# Antibody mutations against an AraC family regulator

The target is the 4-hydroxyphenylacetate 3-monooxygenase operon regulatory protein of Paraglaciecola polaris.

Target sequence: MKKNETFEQFRQLIEHHYIEHWSVSDYASQIGMTESKLYALCKKMTDQTPSKIIQQRLLIEAKRNLVYTIKPINVIAYELGFQDPAYFSRFFNQQTGISARDFRRRHQV

Starting antibody Fv, numbered sequentially along each chain: VH: QVQLQQSGAELVRPGTSVKISCKASGYSFTRYILGWVKQRPGHGLEWIGDIDTSLGLTNYNEKFKGKATLTADTSSSTAYMQLSSLTSEDSAVYFCATRNRTSIYWGQGTTLTVSS VL: DIQMTQSSSSFSVSLGDRTTITCKASEDIYNEVAWFQQKPGNAPRLLISGGSKLQTGVPSRFSGSGSGKDYTLSITSLQTEDVATYYCQQKVEMPLTFGGGTKLEIK

Predicted starting complex, target first:
């Protein structure tokens, strides 16, 4: 399979499974490659690790929910597959540098 | 059936290190967060930290940074907690636990005794 | 850090009576509280999540309620198997923190 086609297969799997919090190992197995090969592919195609790509998909969805919905932050956390709001809040702050609540306040119209 | 099997009781001297293991079975080890909890008599339960192999994150209670180091070996479905520079304050029962949104599954506990 | 305070460390209660265990958070926790039961020599057991969601296999005589900073675990018609220590835990932010525990004893 060509590297571009394999990378698109990875992106499609993320779309179907990012809420389930599949590991890099799960994705690599589903594609039929080692984690090492998947890391190399992601670095070549995007200059990012597979973990970072997966995290970005979660983050984009979190931001969309914070901006375009009135859902409570705990509901967003559970819908995105986090075990509880504490884990979501830590994830969001680590990725953006601000709290989910502050992000919503700054970006809602 | 989800099972978490912890390594056996440890009797160690102050100033040393110990590594407690937690072997998982009955679920996808790489898909769920595995955490560690300390219990001393009369002191209740304290969350130490957890490892999220799916997102590649490790979270620590600030109180245990520098004391505890959490690792995992996905090929053996085993999580580890290393405790360093042991003192009598580290004598406790230590639990591993894995959880999803609705359920928590616990190991049987590992008793650590730090004695000179 | 969010502190969780269980003001009573122990209760003595008669069989068949109702009892309540209280837990106070230092900040709003938005019903993100879990309640655990622990018997000597055992790991904790989850009873209630999300403030009031009863876990599978937990008797209906257990219930949780509360809002803001103040939360309760209720046991109606106390049974001998309910003799244990009960802990609350907040799940809103890290570090995850537990209350100090409340031990139920039979009179």
């Amino acid at each position: 399979m060509k590297k571009n086609e394999t990378f698109e297969q990875f992106r499609q799997l993320i779309e179907h499974h990012y809420i389930e919090h599949w590991s890099v190992s799960d994705y690599a197995s589903q594609i039929g490659m080692t984690e090492s090969k998947l890391y190399a592919l992601c670095k070549k195609m995007t200059d990012q690790t597979p973990s970072k790509i997966i995290q970005q998909r979660l983050l984009i969805e979190a931001k969309r929910n914070l901006v375009y919905t009135i859902k409570p932050i705990n509901v967003i956390a559970y819908e995105l597959g986090f075990q509880d709001p504490a884990y979501f809040s830590r994830f969001f702050n680590q990725q953006t540098g601000i709290s989910a609540r502050d992000f919503r306040r700054r970006h809602q119209v | 059936q989800v099972q978490l099997q912890q390594s056996g009781a440890e009797l160690v001297r102050p100033g040393t290190s110990v590594k407690i293991s937690c072997k998982a079975s009955g679920y996808s080890f790489t898909r769920y967060i595995l955490g560690w909890v300390k219990q001393r008599p009369g002191h209740g339960l304290e969350w130490i930290g957890d490892i999220d192999t799916s997102l590649g994150l490790t979270n620590y209670n600030e109180k245990f940074k520098g004391k505890a180091t959490l690792t995992a070996d996905t090929s053996s479905s085993t999580a580890y907690m290393q405790l360093s520079s042991l003192t009598s304050e580290d004598s406790a029962v230590y639990f591993c636990a894995t959880r999803n949104r609705t359920s928590i599954y616990w190991g049987q506990g590992t008793t650590l005794t730090v004695s000179s | 850090d969010i502190q969780m305070t269980q003001s009573s460390s122990s209760f003595s209660v008669s069989l068949g009576d109702r009892t309540t265990i209280t837990c106070k958070a230092s900040e709003d926790i938005y019903n993100e509280v879990a309640w655990f039961q622990q018997k000597p020599g055992n790991a904790p057991r989850l009873l209630i999540s999300g403030g009031s969601k009863l876990q599978t296999g937990v008797p209906s005589r257990f219930s949780g309620s509360g809002s803001g900073k103040d939360y309760t675990l209720s046991i109606t018609s106390l049974q001998t198997e309910d003799v244990a220590t009960y802990y609350c835990q907040q799940k809103v932010e890290m570090p995850l923190t537990f209350g100090g525990g409340t031990k139920l004893e039979i009179k």

All structures and binding outcomes here are computed predictions, not measurements.

## Mutant 1

Problem: Heavy T53 grazes target S23, heavy L55 lies against target L58 and F82, and light K91 contacts target D84 and A86. How would heavy T53I, heavy L55S and light K91L together change engagement with the target?

Solution: Predicted engagement weakens greatly, and no reliable pose emerges. Losing leucine's nonpolar contacts may contribute, but the three effects cannot be separated.

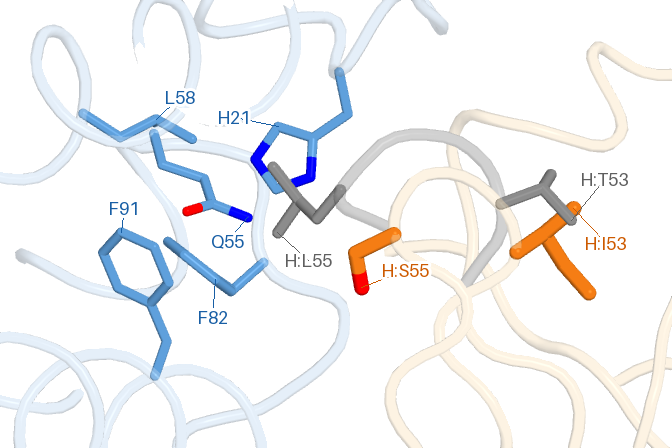
Heavy L55S and T53I overlaid on the earlier pose near target Q55, L58 and F82, with old side chains gray, new ones orange and target residues blue. Only one of the repeated predictions is pictured each time, with dashes for its possible hydrogen bonds; only those that persist from model to model count as bonds in the text.

## Mutant 2

Problem: Heavy R101 rests on target Y78, and its backbone hydrogen-bonds to target Q83. If R101E were made, would binding suffer?

Solution: Yes, predicted binding suffers, and the antibody's placement becomes uncertain. Glutamate, shorter and oppositely charged, probably suits the aromatic ring less well than arginine.

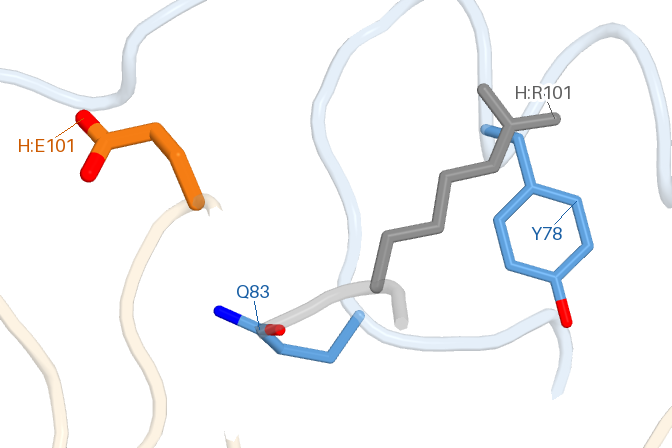
Heavy R101E overlaid on the earlier pose beside target Y78 and Q83.

## Mutant 3

Problem: Besides touching target L58 and F82, heavy L55 hydrogen-bonds through its backbone to target Q55. With L55I, does the antibody hold on any differently?

Solution: Yes, it is predicted to lose much of its hold, with no dependable pose. Isoleucine is also nonpolar but branches nearer the backbone, suggesting that shape matters here.

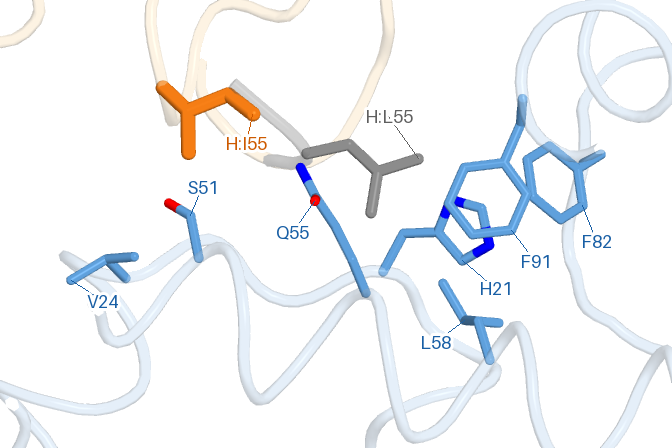
Heavy L55I overlaid on the earlier pose among target H21, Q55, L58, F82 and F91.

## Mutant 4

Problem: Heavy R99 forms a salt bridge with target D84 and hydrogen bonds with target Y87 and, through its backbone, Q83. How should R99A rank against the current lead?

Solution: Far below it in predicted binding, so the starting design stays. The pose is unresolved, plausibly because alanine has neither the charge nor the reach to pair with target D84.

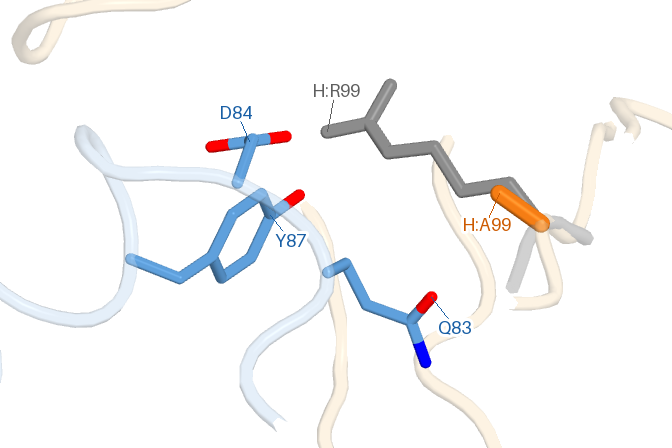
Heavy R99A overlaid on the earlier pose near target Q83, D84 and Y87.

## Mutant 5

Problem: Heavy G56 has no consistent contact with the target. How would G56D change engagement?

Solution: Predicted engagement strengthens, and G56D joins the current lead. The aspartate only brushes target Q55, which hardly explains the gain. Replacing a flexible glycine may steady CDR-H2.

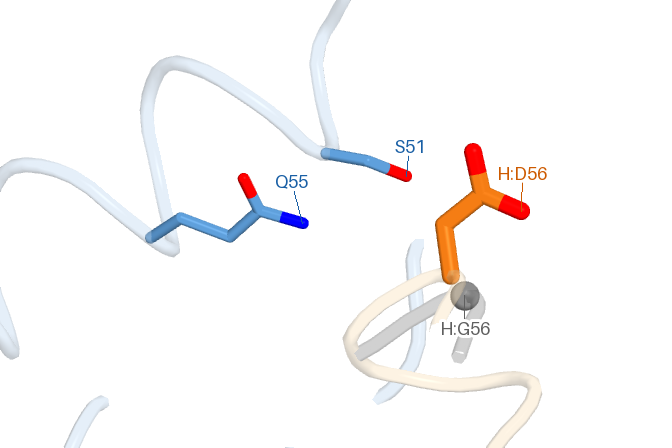
Heavy G56D near target S51 and Q55.

## Mutant 6

Problem: With heavy D56 next door, heavy L55 now nestles against target F91 as well as L58 and F82. If L55I were made here, would binding suffer?

Solution: Yes, predicted binding again suffers badly, leaving no trustworthy pose. The same result in two backgrounds suggests that this hydrophobic patch fits leucine's shape better.

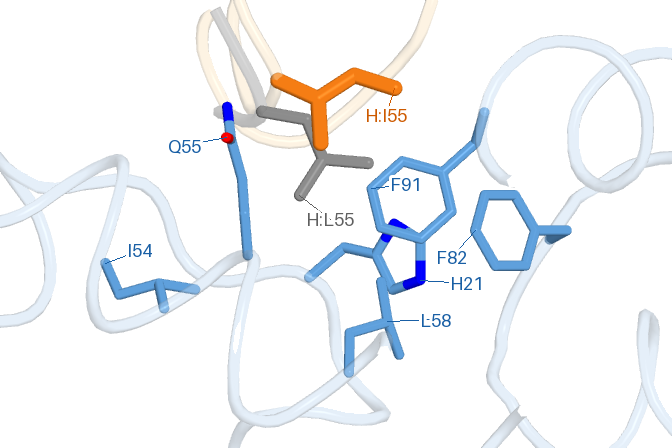
Heavy L55I among target I54, Q55, L58, F82 and F91.

## Mutant 7

Problem: Heavy R31 lies on target W22 and forms a salt bridge with target D26. Heavy T58 makes no lasting contact, and light V92 shares a backbone hydrogen bond with target A86. With heavy R31V, heavy T58L and light V92H, does the antibody hold on differently?

Solution: Yes, its modelled hold is far weaker, and it cannot be placed reliably. The missing salt bridge is a plausible cause, though no mutant isolates it.

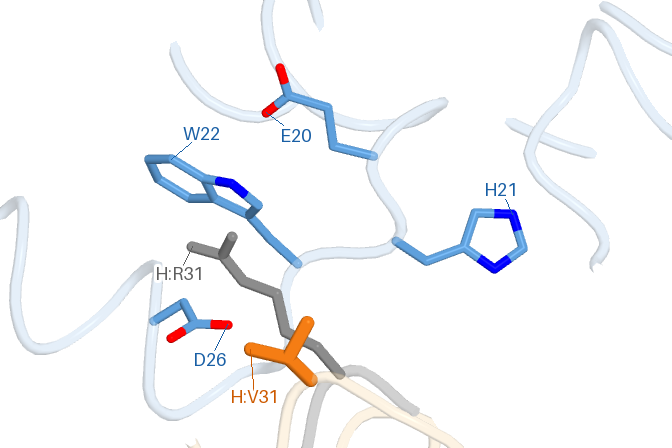
Heavy R31V overlaid on the earlier pose near target W22 and D26.

## Mutant 8

Problem: Heavy Y32, in CDR-H1, only skims target Q83. How should Y32S rank against the current lead?

Solution: Above it in predicted binding, so Y32S is kept. The serine makes no persistent contact, but heavy S54 and L55 settle against target H21, while heavy S54 leaves target S23. Removing the bulky ring may let the neighboring loop seat better.

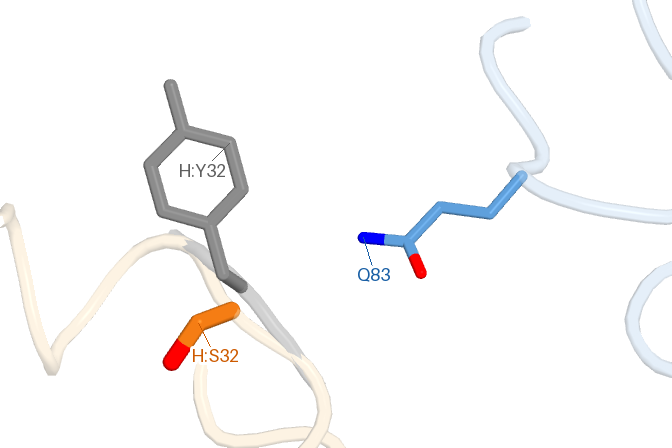
Heavy Y32S near target Q83.

## Mutant 9

Problem: Heavy L57 grazes target Q55, F91 and Q94, heavy R99 bonds with target Q83 and D84, and light L96 brushes target A86 and Y87. How would heavy L57F, heavy R99S and light L96I change engagement?

Solution: Predicted engagement falls sharply, with no clear binding arrangement. As with heavy R99A, losing the salt bridge to target D84 is a likely factor, although the other mutations may contribute.

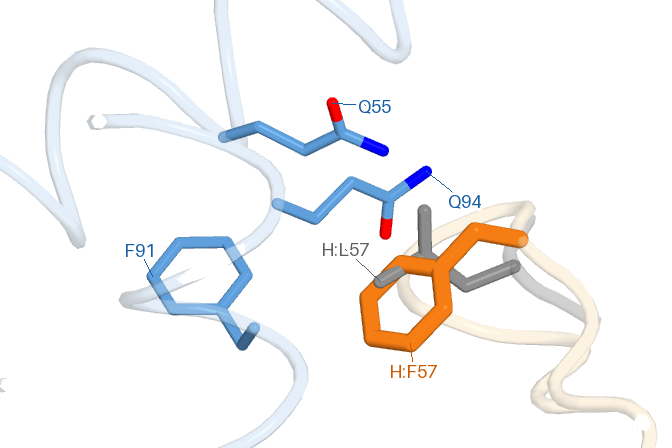
Heavy L57F near target Q55, F91 and Q94.

## Mutant 10

Problem: Heavy I33 sits against target Q83 and Y87, light V92 bonds backbone to backbone with target A86, and light M94 touches target A86, Y87 and R90. If heavy I33L, light V92W and light M94S were made, would binding suffer?

Solution: No, predicted binding improves, and all three are carried forward. Light W92 keeps the backbone bond and adds packing against target N74 and P85. Heavy L33 retains its partners, while light S94 keeps target A86 and R90 but loses Y87.

Elsewhere, heavy D52 replaces heavy D50 in hydrogen-bonding to target Y87, heavy L57 settles onto target Q55, and light K91 loses a salt bridge to target D84. A broad aromatic ring against proline is often favorable and may help, but the credit belongs to the set.

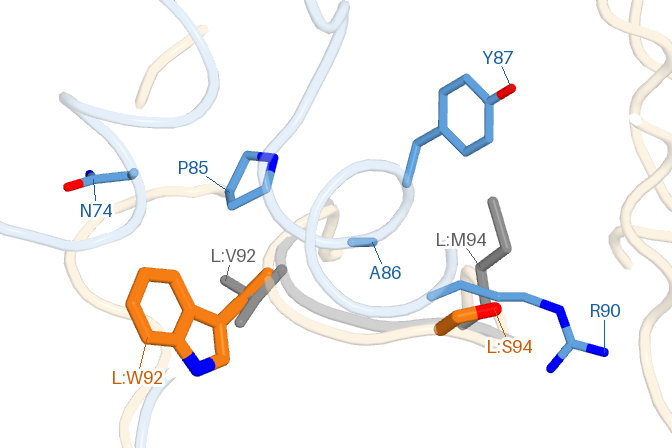
Light V92W and M94S with target N74, P85, A86, Y87 and R90.

## Mutant 11

Problem: Light V33 and G51 lack stable target contacts, and light E93 just reaches target A86. With light V33L, G51A and E93D, does the antibody hold on differently?

Solution: Not really; the predicted hold is similar, and the current lead stays. Light D93 hydrogen-bonds to target S89, while light S94 loses its packing against target A86. These changes may offset each other.

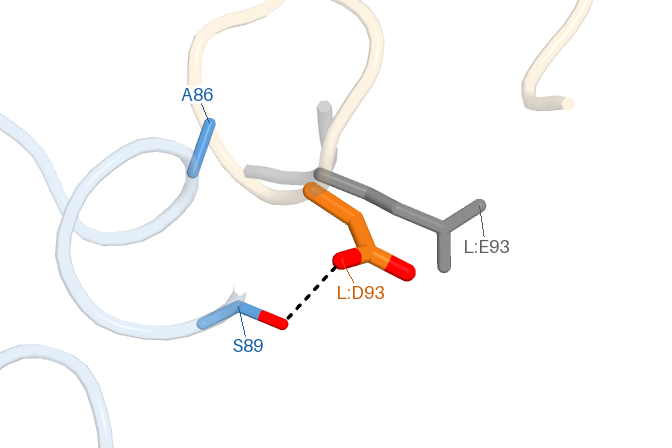
Light E93D near target A86 and S89.

## Mutant 12

Problem: Heavy N100 makes only glancing contact with target Q83. How should N100Q rank against the current lead?

Solution: Far below it in predicted binding, with the pose in doubt. So faint a contact does not explain the loss. Asparagine may help shape CDR-H3, positioning heavy R99 and R101 on either side.

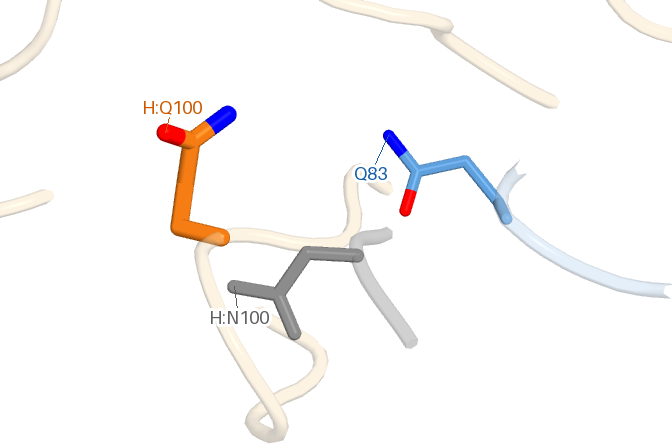
Heavy N100Q overlaid on the earlier pose beside target Q83.

## Mutant 13

Problem: Heavy N59 leans on target Y87 and R90. How would N59L change engagement?

Solution: Predicted engagement is about unchanged, and the mutation is not kept. Leucine preserves both contacts and adds target Q94, suggesting that size matters more here than the amide group.

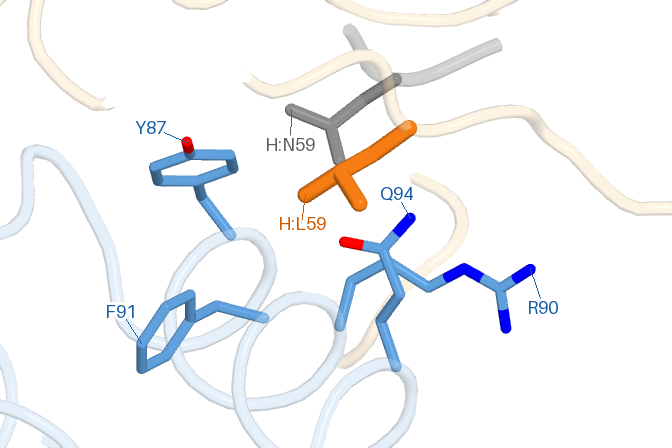
Heavy N59L with target Y87, R90, F91 and Q94.

## Mutant 14

Problem: Heavy S28, in CDR-H1, has no regular partner on the target. If S28T were made, would binding suffer?

Solution: No, predicted binding holds steady, and the current lead remains. Threonine finds no partner either, so its extra methyl group probably matters little.

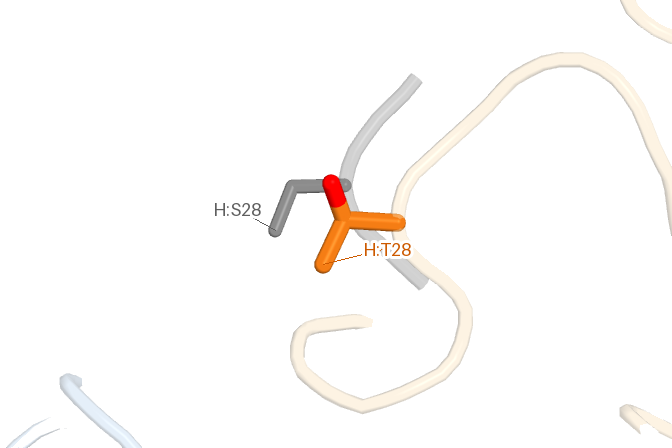
Heavy S28T, with no target residue near enough to draw.

## Mutant 15

Problem: Light V33, in CDR-L1, makes no sustained target contact. With V33L alone, does the antibody hold on differently?

Solution: Not really; the modelled hold is much the same, so valine stays. Leucine also remains out of contact. Heavy K65 no longer sits near the like-charged target R90, but this brings no evident benefit.

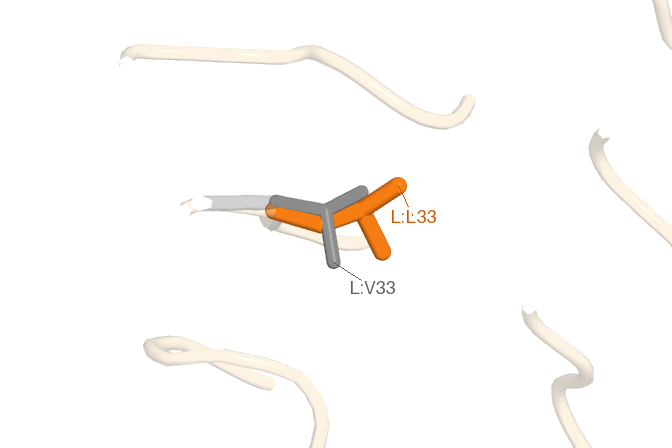
Light V33L, with no target residue near enough to draw.

## Mutant 16

Problem: In the current lead, heavy R99 forms a salt bridge with target D84. How should R99W rank against that design?

Solution: Below it in predicted binding, so arginine stays. Tryptophan lies against target Q83 and hydrogen-bonds to target D84, and heavy R31 gains packing against target D26. These contacts apparently cannot replace the charge pair.

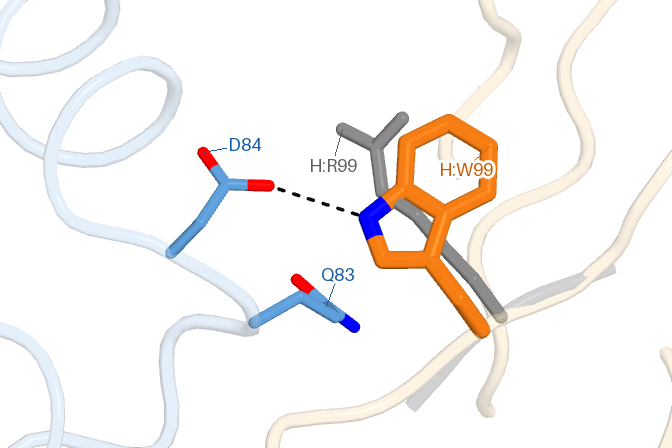
Heavy R99W beside target Q83 and D84.

## What the target wants from a binder

The best design is mutant 10, which carries heavy Y32S, I33L and G56D with light V92W and M94S. It is predicted to bind far better than the start, through a confidently modelled interface.

Final sequence: VH: QVQLQQSGAELVRPGTSVKISCKASGYSFTRSLLGWVKQRPGHGLEWIGDIDTSLDLTNYNEKFKGKATLTADTSSSTAYMQLSSLTSEDSAVYFCATRNRTSIYWGQGTTLTVSS VL: DIQMTQSSSSFSVSLGDRTTITCKASEDIYNEVAWFQQKPGNAPRLLISGGSKLQTGVPSRFSGSGSGKDYTLSITSLQTEDVATYYCQQKWESPLTFGGGTKLEIK

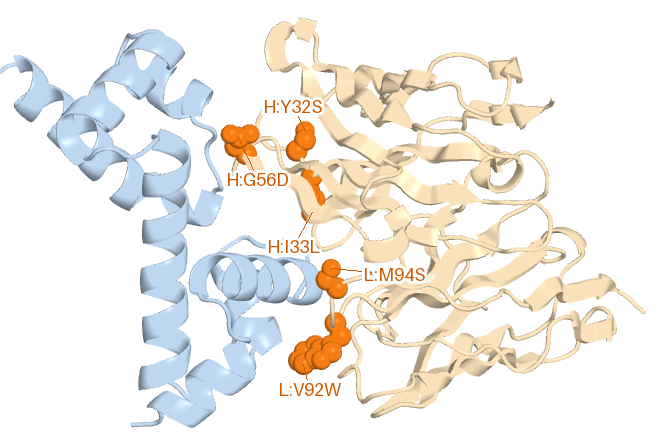
The final complex, with the target pale blue, the antibody pale orange and side chains that differ from the start as orange spheres.

The predictions favor leucine at heavy 55 against the patch formed by target H21, L58 and F82, arginine at heavy 99 opposite target D84, and arginine at heavy 101 on target Y78. They also favor aspartate at heavy 56, serine at heavy 32 and asparagine at heavy 100, perhaps through loop shape.

With support only from combined mutations, they favor heavy R31 at target W22 and D26, heavy L33 at target Q83 and Y87, aromatic light W92 on target P85, and small light S94 by target R90. The modelled interface also includes hydrogen bonds from heavy D52 to target Y87, from light E32 to target N74 and Y78, and from the backbones of light 91 and 92 to target A86.

The predictions disfavor removing the positive charge at heavy 99 or reversing it at heavy 101. They also caution against assuming that similar side chains are interchangeable: heavy L55I and N100Q each cost a great deal of predicted binding.